# Side-chain swaps in a minibinder against a family 24 glycoside hydrolase

Let's begin with the surface the binder covers. At its centre is a short stretch of strand bearing a tryptophan, with a leucine and a proline nearby. Loops and short helices surround it, and to one side lies an acidic segment near the N-terminus. This surface belongs to a protein from Alphaproteobacteria assigned to glycoside hydrolase family 24.

Here is the target, which may be one domain of that protein: MIEEFQDILFPQNLGFSVSRIIERFTKVQNFLSGHEQRNTAKYHSKRKYMLGVAAKSFAELAKVTDFYEARRGPLIGFKWHDILDFKSCAIEDDISASDQKIGIYDGVVSEFQLTKTYGDAVDDEQNYIRKITKPRATSLRIAVDEVELSASHFWVDGLTGIVSILPSAGLVVDAQISAGYEFDVAVRFAGNELQVDYSSFKAGEIAQIPLIEILD

And here is our starting design, a 68-residue minibinder: MSHKERREIEALAKAYFAEIEKMQRHLPKRQAYNAGFPSEESLAEIEMLQRLIAESAELYQGLLRMLQ

In silico complex, binder last:
């Protein structure tokens, strides 16, 4: 059985340009009265990345084409490092164990889905809460009521983003759980073709490589 | 040891056993995945999990000795 996702990063060291796209599915309806109605059927945004690889050696181009073939184009997902949004905090800050509130211990369930909250409202219902499924496990920091736990008290599934807190943490009912982490985006190639342009001077380019986020 | 203390130790032992089982079910899935698609990040995750299982097993055995 072929895996639908492989835990491998797109080769970022090839020196390419990136157009980053955040897509929302909000419908905006305008009436002749001047009134406007806005609706969405989809809570989550979807990210897209348009990559350009210019003036590369045949060996470097072969790396990209080999990666594409190994994923069979859009068939198999992989990880993409989004340099504009890869932390539990602002890009210029260091991660902290208190960065993101991910749950409250109810006395029974000690598993917590990693999330990142976008918004400034006190009521989280008014904010966008993004599910983080591809954390870098070695970067993960956890706090309980704003006191950081040693890494000996938790683990994370790096393919789901679910954190398990061990009994050694001594959680008390109503404890606030927070997390700091780095993460990657689950993506796939968007299309069934990859165009490589090259010349007899053993150099070439790939003008456009479209990647699209997988939202499970 | 009091009845209350014994019940607390038994509950904690049960909790450790459950978490060890969960990690032990997860570890071979992760190892199979790493064997198919190796990476330094995946290997580090496996090693972290292996350490946690070993440490939790020691704590669990210690709790069992207290109940003897």
């Amino acid at each position: 059985m072929i895996e639908e996702f492989q835990d491998i990063l797109f080769p970022q060291n090839l020196g390419f340009s990136v157009s980053r796209i955040i897509e929302r599915f909000t419908k905006v309806q305008n009436f002749l009265s001047g009134h406007e109605q806005r609706n969405t059927a989809k809570y989550h945004s979807k990210r897209k990345y348009m990559l350009g690889v210019a003036a590369k050696s045949f060996a470097e181009l072969a790396k990209v084409t080999d990666f594409y073939e190994a994923r069979r184009g859009p068939l198999i997902g992989f990880k993409w490092h989004d340099i504009l949004d890869f932390k539990s905090c602002a890009i210029e800050d260091d991660i902290s164990a208190s960065d993101q509130k991910i749950g409250i211990y109810d006395g029974v369930v000690s598993e917590f889905q990693l999330t990142k909250t976008y918004g400034d409202a006190v009521d989280d219902e008014q904010n966008y809460i993004r599910k983080i499924t591809k954390p870098r496990a070695t970067s993960l920091r956890i706090a309980v009521d704003e006191v950081e736990l040693s890494a000996s008290h938790f683990w994370v599934d790096g393919l789901t983003g679910i954190v398990s807190i061990l009994p050694s943490a001594g959680l008390v009912v109503d404890a606030q759980i927070s997390a700091g982490y780095e993460f990657d985006v689950a993506v796939r190639f968007a299309g069934n073709e990859l165009q490589v342009d090259y010349s007899s001077f053993k150099a070439g380019e790939i003008a456009q490589i479209p990647l699209i986020e997988i939202l499970d | 040891m009091s009845h209350k203390e014994r019940r607390e130790i038994e509950a904690l032992a049960k909790a450790y056993f459950a978490e060890i089982e969960k990690m032990q079910r997860h570890l071979p899935k992760r190892q199979a995945y790493n064997a198919g698609f190796p990476s330094e990040e995946s290997l580090a995750e496996i090693e972290m999990l292996q350490r946690l299982i070993a440490e939790s097993a020691e704590l669990y055995q210690g709790l069992l000795r207290m109940l003897q």

The binder lays two helices, joined by a loop, across this surface. Each trial makes one or two swaps in the best design so far, which we call the template, and is compared with it. Every structure and outcome here is computed, and none has been measured.

Trial 1. With F37A/L52W, the binder is predicted to bind far less tightly. In the binder's loop, F37 rests against target E3 and Q6, whereas alanine touches Q6 and I8. On the second helix, L52 fits among target S152, W155 and L166. Tryptophan keeps W155, adds V156 and hydrogen-bonds to the backbone of A151 and F154, but gives up S152 and L166. Either swap could be responsible, and we keep neither.

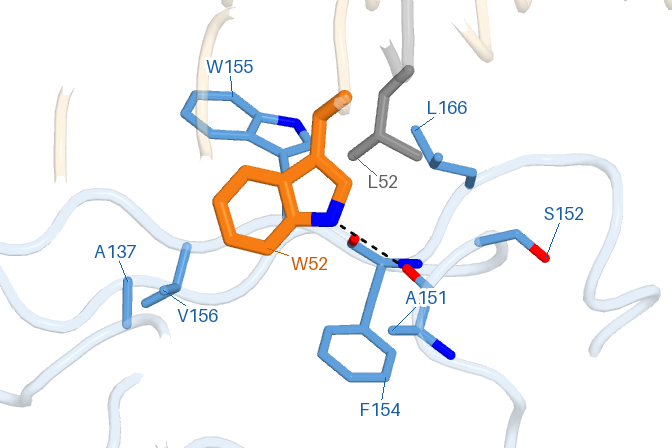
L52W, with the old side chain in gray, the new one in orange and target residues in blue, including A151, S152, F154, W155 and L166. In every panel, a dashed line is a polar contact in that particular model; a bond that most other predictions lack is treated as absent in the text.

Trial 2. Carrying H26M, the modelled complex appears less stable than the template. H26, on the first helix, lies against target W155 and D157, and so does methionine, although binder K22 loses its contact with W155. Perhaps a polar ring suits a spot between an aromatic residue and an acid better than a flexible, nonpolar chain does. Histidine stays.

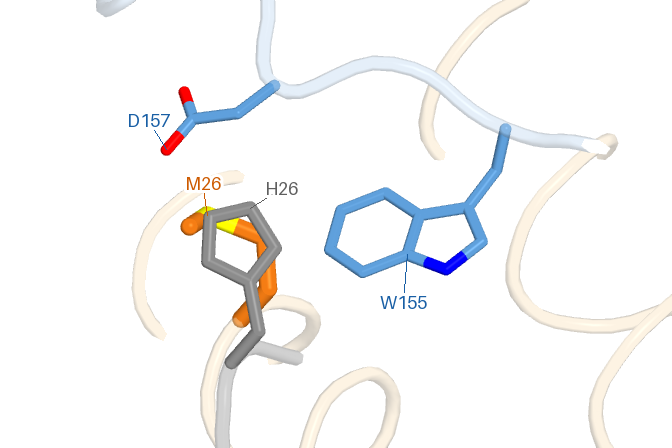
H26M beside target W155 and D157.

Trial 3. The predicted change in binding for L52W alone is a large decrease. The variant cannot be placed on the target with confidence, so we have no new contacts to read, and those of W52 in trial 1 deserve caution. This swap is damaging even without F37A, probably because the space among target S152, W155 and L166 takes a leucine but not a bulky double ring.

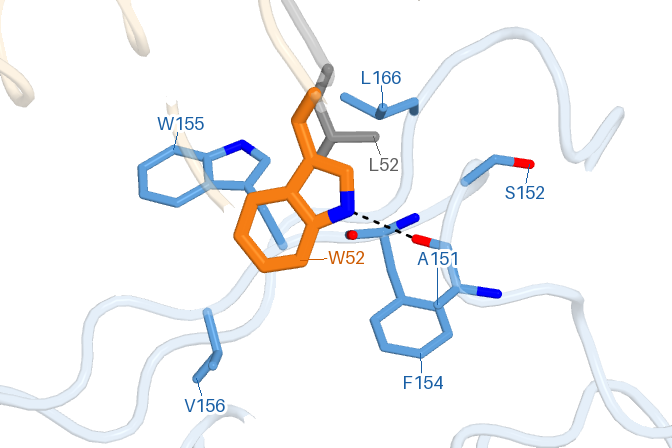
L52W with target A151, S152, F154, W155, V156 and L166.

Trial 4. The R30V variant is expected to engage the target far less strongly than the template does. R30, on the first helix, forms a salt bridge with target D7 and leans on L159. Valine, short and uncharged, makes no lasting contact, and nearby binder Y33 loses hydrogen bonds to the backbone of target F5 and Q6. The position seems to need arginine's reach, its charge or both.

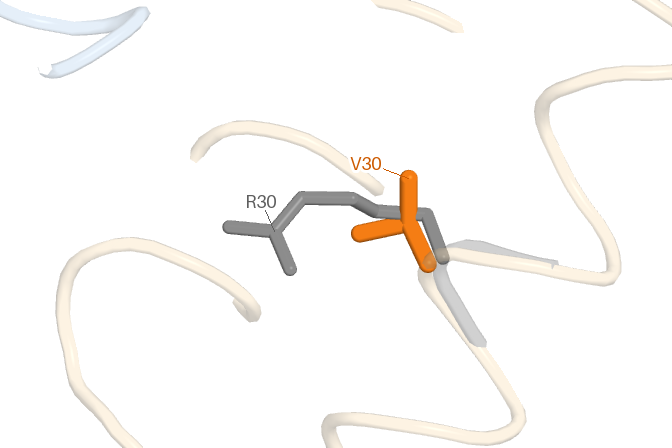
R30V, with the old binder laid onto the new pose and no target residue near enough to draw.

Trial 5. For Y16K/F37I, predicted affinity falls well below the template's. Y16, on the first helix, covers target P167 and S168 and hydrogen-bonds to the S168 backbone, while lysine only grazes S168. In the loop, isoleucine keeps target Q6 and exchanges E3 for I8. Aromatic rings often sit well on proline, so losing the tyrosine is a plausible cost, but we cannot separate the two swaps.

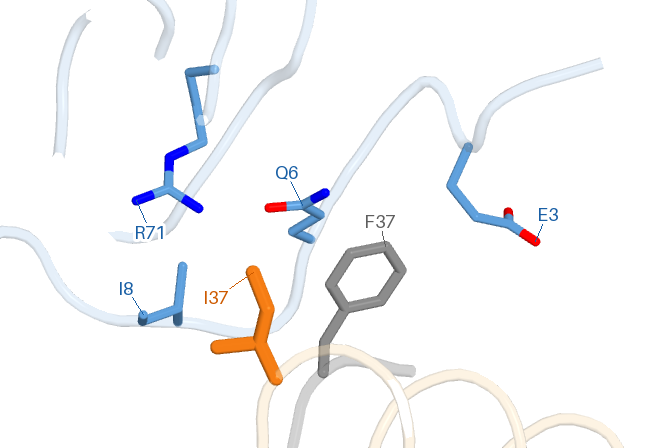
F37I with target E3, Q6, I8 and R71.

Trial 6. With E41Q/E45Y, the binder is computed to bind much less tightly. Both positions are on the second helix. Glutamine at 41 still meets target R136, but lacks glutamate's charge and its hydrogen bond to the A137 backbone. Tyrosine at 45 stays against target A137 and bonds to the backbone of V156 instead of G158. It also removes a negative charge from beside target D157, but any relief from that is outweighed in this pair.

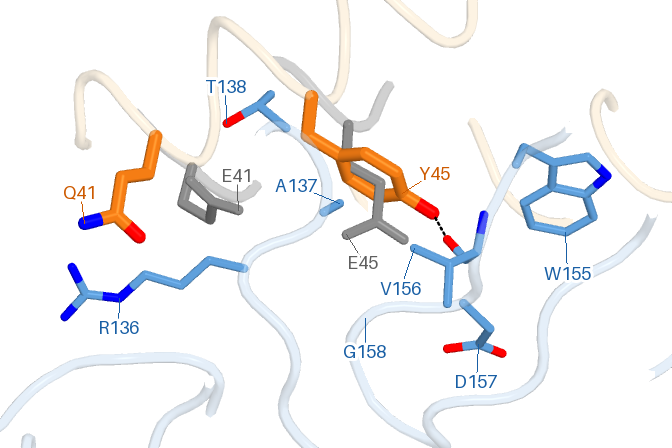
E41Q/E45Y with target R136, A137, V156, D157 and G158.

Trial 7. Carrying E41L, the complex is predicted to be far less stable than the template. Leucine still touches target R136, but the hydrogen bond to the A137 backbone goes, and binder Y33 loses its bonds to the backbone of target Q6 and D7. A carboxylate can accept a backbone hydrogen bond and complement a nearby arginine. Leucine's side chain does neither, which likely explains the drop.

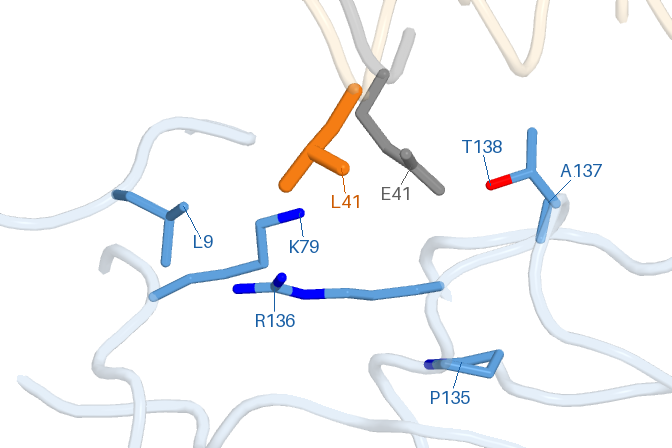
E41L with target P135, R136, A137 and T138.

Trial 8. For R30I, the computed change in binding is a decrease. Like valine, isoleucine loses both the salt bridge to target D7 and the contact with L159. The penalty is smaller than with valine, for reasons the contacts leave unclear, but both results point toward keeping arginine.

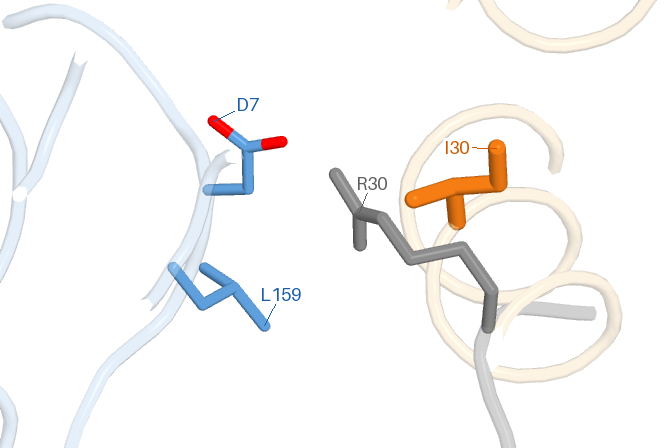
R30I with target D7 and L159.

Trial 9. The M48E variant is predicted to engage the target less strongly than the template does. M48, on the second helix, lies over target A137 and T138, whereas glutamate leaves them and only brushes A151. Binder R30 and Y33 also lose some contacts. The cost may come from lost packing, from another acid on an already acidic helix, or from both. Our template is still the starting design.

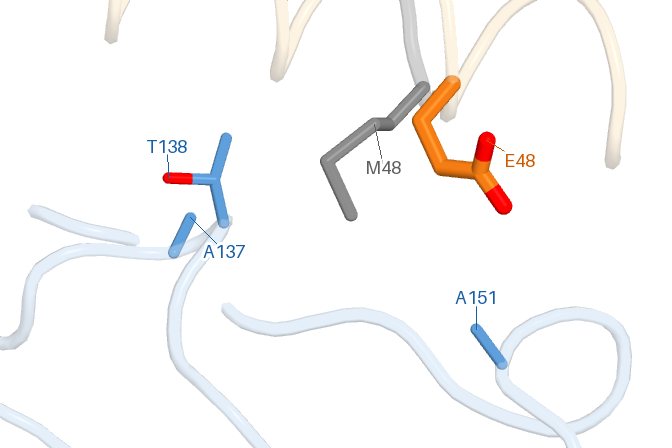
M48E with target A137, T138 and A151.

Trial 10. For G36K/M48N, predicted affinity improves over the template. G36, at the end of the first helix, has no regular partner, and lysine there forms a salt bridge with target E3. Asparagine at 48 leaves target A137 and T138 and just skims F154 and W155, while binder E41 gains contact with T138. The salt bridge is a tempting explanation, but neither swap is tested alone. We carry both forward in the new template.

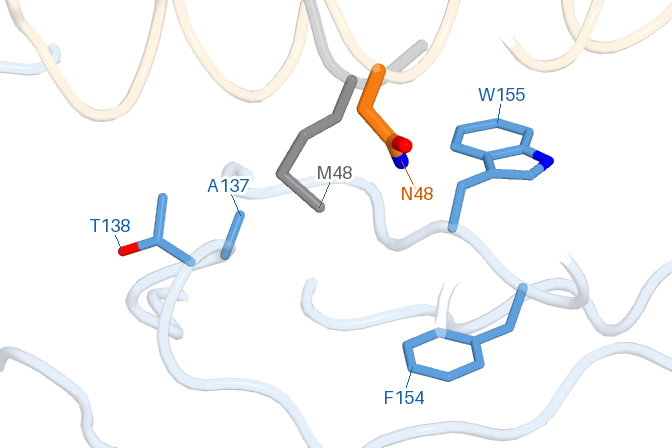
M48N with target A137, T138, F154 and W155.

Trial 11. With M23I/E55H, the binder is expected to bind far less tightly than this new template. M23, on the first helix, spans target W155 and L166, but isoleucine reaches only W155. On the second helix, E55 has a faint contact with target S152 that histidine does not keep. Binder E19 also slips off target P167. Methionine's length may be what matters, though E55H could share the blame, and we drop both swaps.

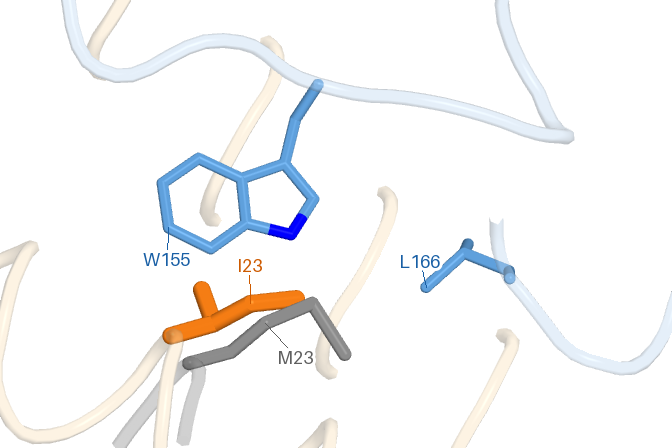
M23I beside target W155 and L166.

Trial 12. Carrying E45D/L52E, the modelled complex appears far less stable than the template. In the template, E45 hydrogen-bonds to the backbone of target G158, and L52 sits among S152, W155 and L166. The variant has no reliable placement, so we can only reason from chemistry. Aspartate shortens the reach at 45, and glutamate at 52 would bring a charge into a largely nonpolar site. Either could hurt.

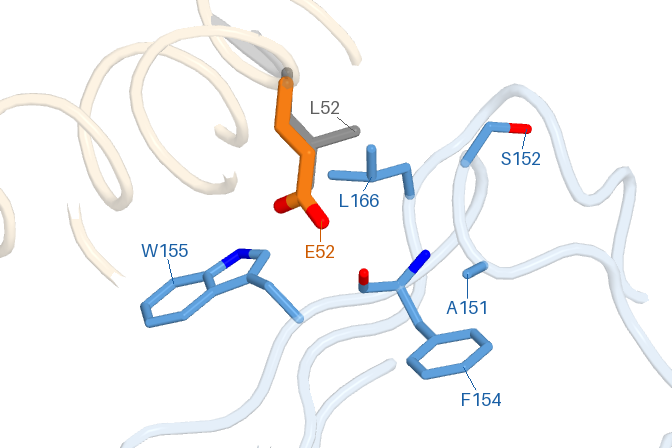
L52E, with the variant laid onto the earlier design's pose near target S152, W155 and L166.

Trial 13. The predicted change in binding for L12K/E19D is a large decrease. Both swaps are on the first helix. L12 lightly touches target P167, and lysine loses that touch. Aspartate at 19 keeps glutamate's partners, target L166 and P167. Farther along, the salt bridge from binder K36 to target E3 disappears. These modest changes do not readily explain so large a fall, and the template stands.

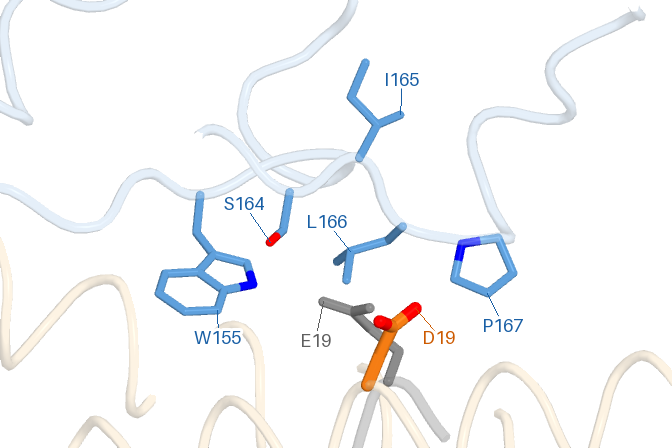
E19D with target W155, S164, I165, L166 and P167.

Trial 14. The Y33E variant is predicted to engage the target more strongly than the template does. In the template, Y33, late in the first helix, lies against target E3 and L159 and hydrogen-bonds to E3 and the F5 backbone. Glutamate trades all of that for contact with target D7 and a hydrogen bond to its backbone. You might expect two acids to repel, but a backbone NH is a good partner for a carboxylate, and binder R30 may offset the charge. Y33E joins the template.

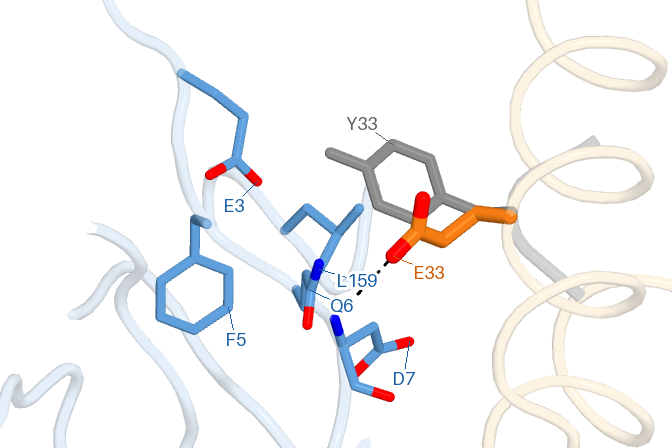
Y33E with target E3, F5, Q6, D7 and L159.

Trial 15. For E19I/F37M, computed affinity is greatly diminished against the template. Isoleucine at 19 keeps target P167 but loses L166. Methionine in the loop touches the same target residues as F37, Q6 and I8, though without a flat, rigid ring. The loss could reflect reach at 19 or shape at 37, and we keep neither swap.

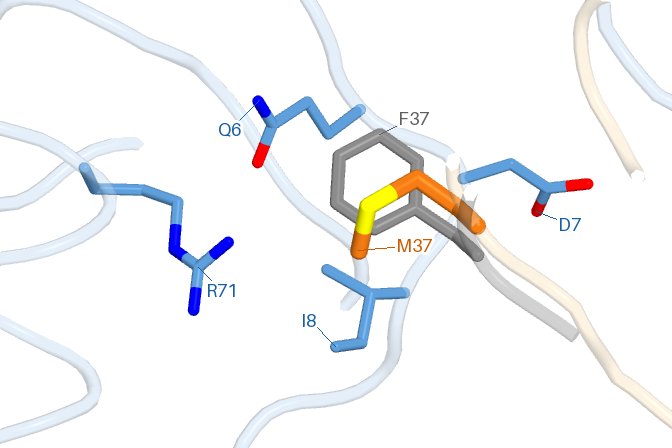
F37M with target Q6, D7, I8 and R71.

Trial 16. With R30Q/E33F, the binder is predicted to bind far less tightly. Glutamine at 30 loses target D7 and L159. Phenylalanine at 33 settles on L159 but gives up the bond to the D7 backbone, and binder E45 loses its bond to target G158. Both holds on D7 therefore go at once. That fits the earlier swaps at 30, although we cannot divide the cost between the two positions.

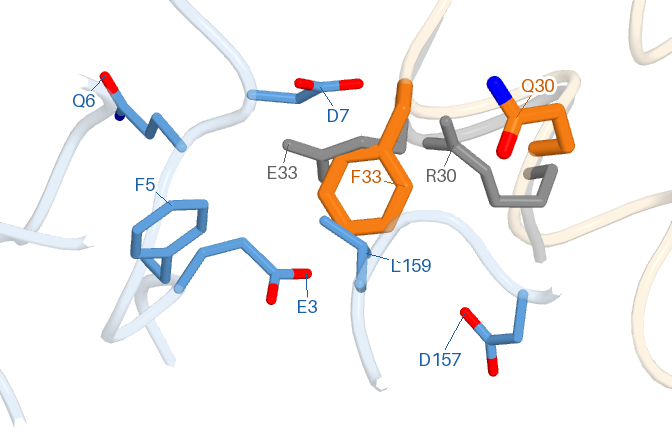
R30Q/E33F with target E3, F5, Q6, D7, D157 and L159.

Trial 17. Carrying S42I, the modelled complex appears about as stable as the template. S42, early in the second helix, hardly reaches target D7, while isoleucine rests against it. Meanwhile binder R30 loses target L159, and binder E45 loses both its bond to target G158 and its unfavorable closeness to D157. Gains and losses may simply cancel, and serine stays.

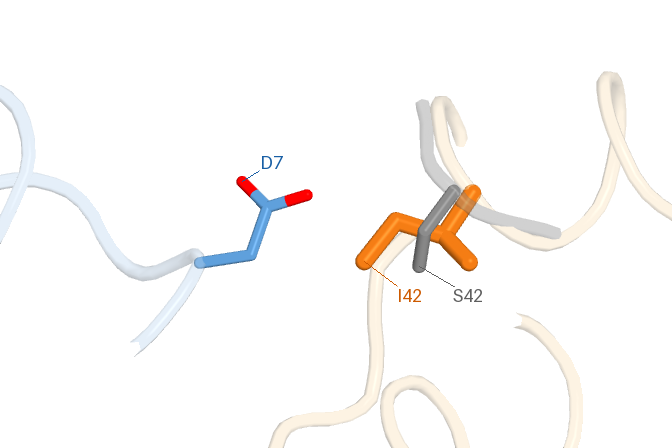
S42I beside target D7.

The best design overall is therefore the one from trial 14, carrying Y33E/G36K/M48N. It is predicted to bind far better than the starting design, and its interface is modelled with confidence.

Here is its sequence: MSHKERREIEALAKAYFAEIEKMQRHLPKRQAENAKFPSEESLAEIENLQRLIAESAELYQGLLRMLQ

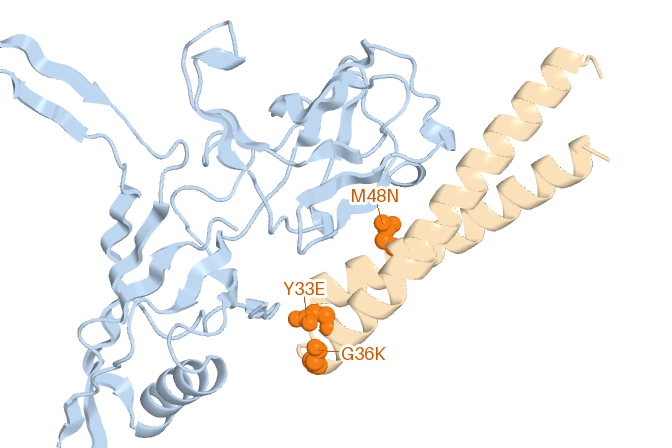
The whole final complex, with the target in pale blue, the binder in pale orange and the side chains that differ from the start as orange spheres.

So what does this target want from a binder? At the centre, the predictions favor close-fitting side chains around target W155 and L166. Binder M23 and L52 touch both, while K22, H26 and L49 add to the cover on W155, and K22 also pairs with target E111. Single swaps support leucine over tryptophan at 52 and histidine over methionine at 26. Next door, binder A15, Y16 and E19 cover target P167. The case for an aromatic ring at 16 and for long side chains at 19 and 23 rests on paired swaps, as does the case for phenylalanine at 37.

At the edges, the predictions favor charged side chains with specific partners: arginine at 30 for the side chain of target D7, glutamate at 33 for its backbone, and glutamate at 41 for target R136, A137 and T138. Binder K36 and N48 are favored as a pair, though neither makes a steady contact in the final model.

The things to avoid, by these predictions, are extra bulk and probably charge at 52, shorter uncharged residues at 30, a nonpolar residue at 41 and an acid at 48. And touching the same target residue is no guarantee of the same result, because the side chain's chemistry has to suit its partner too.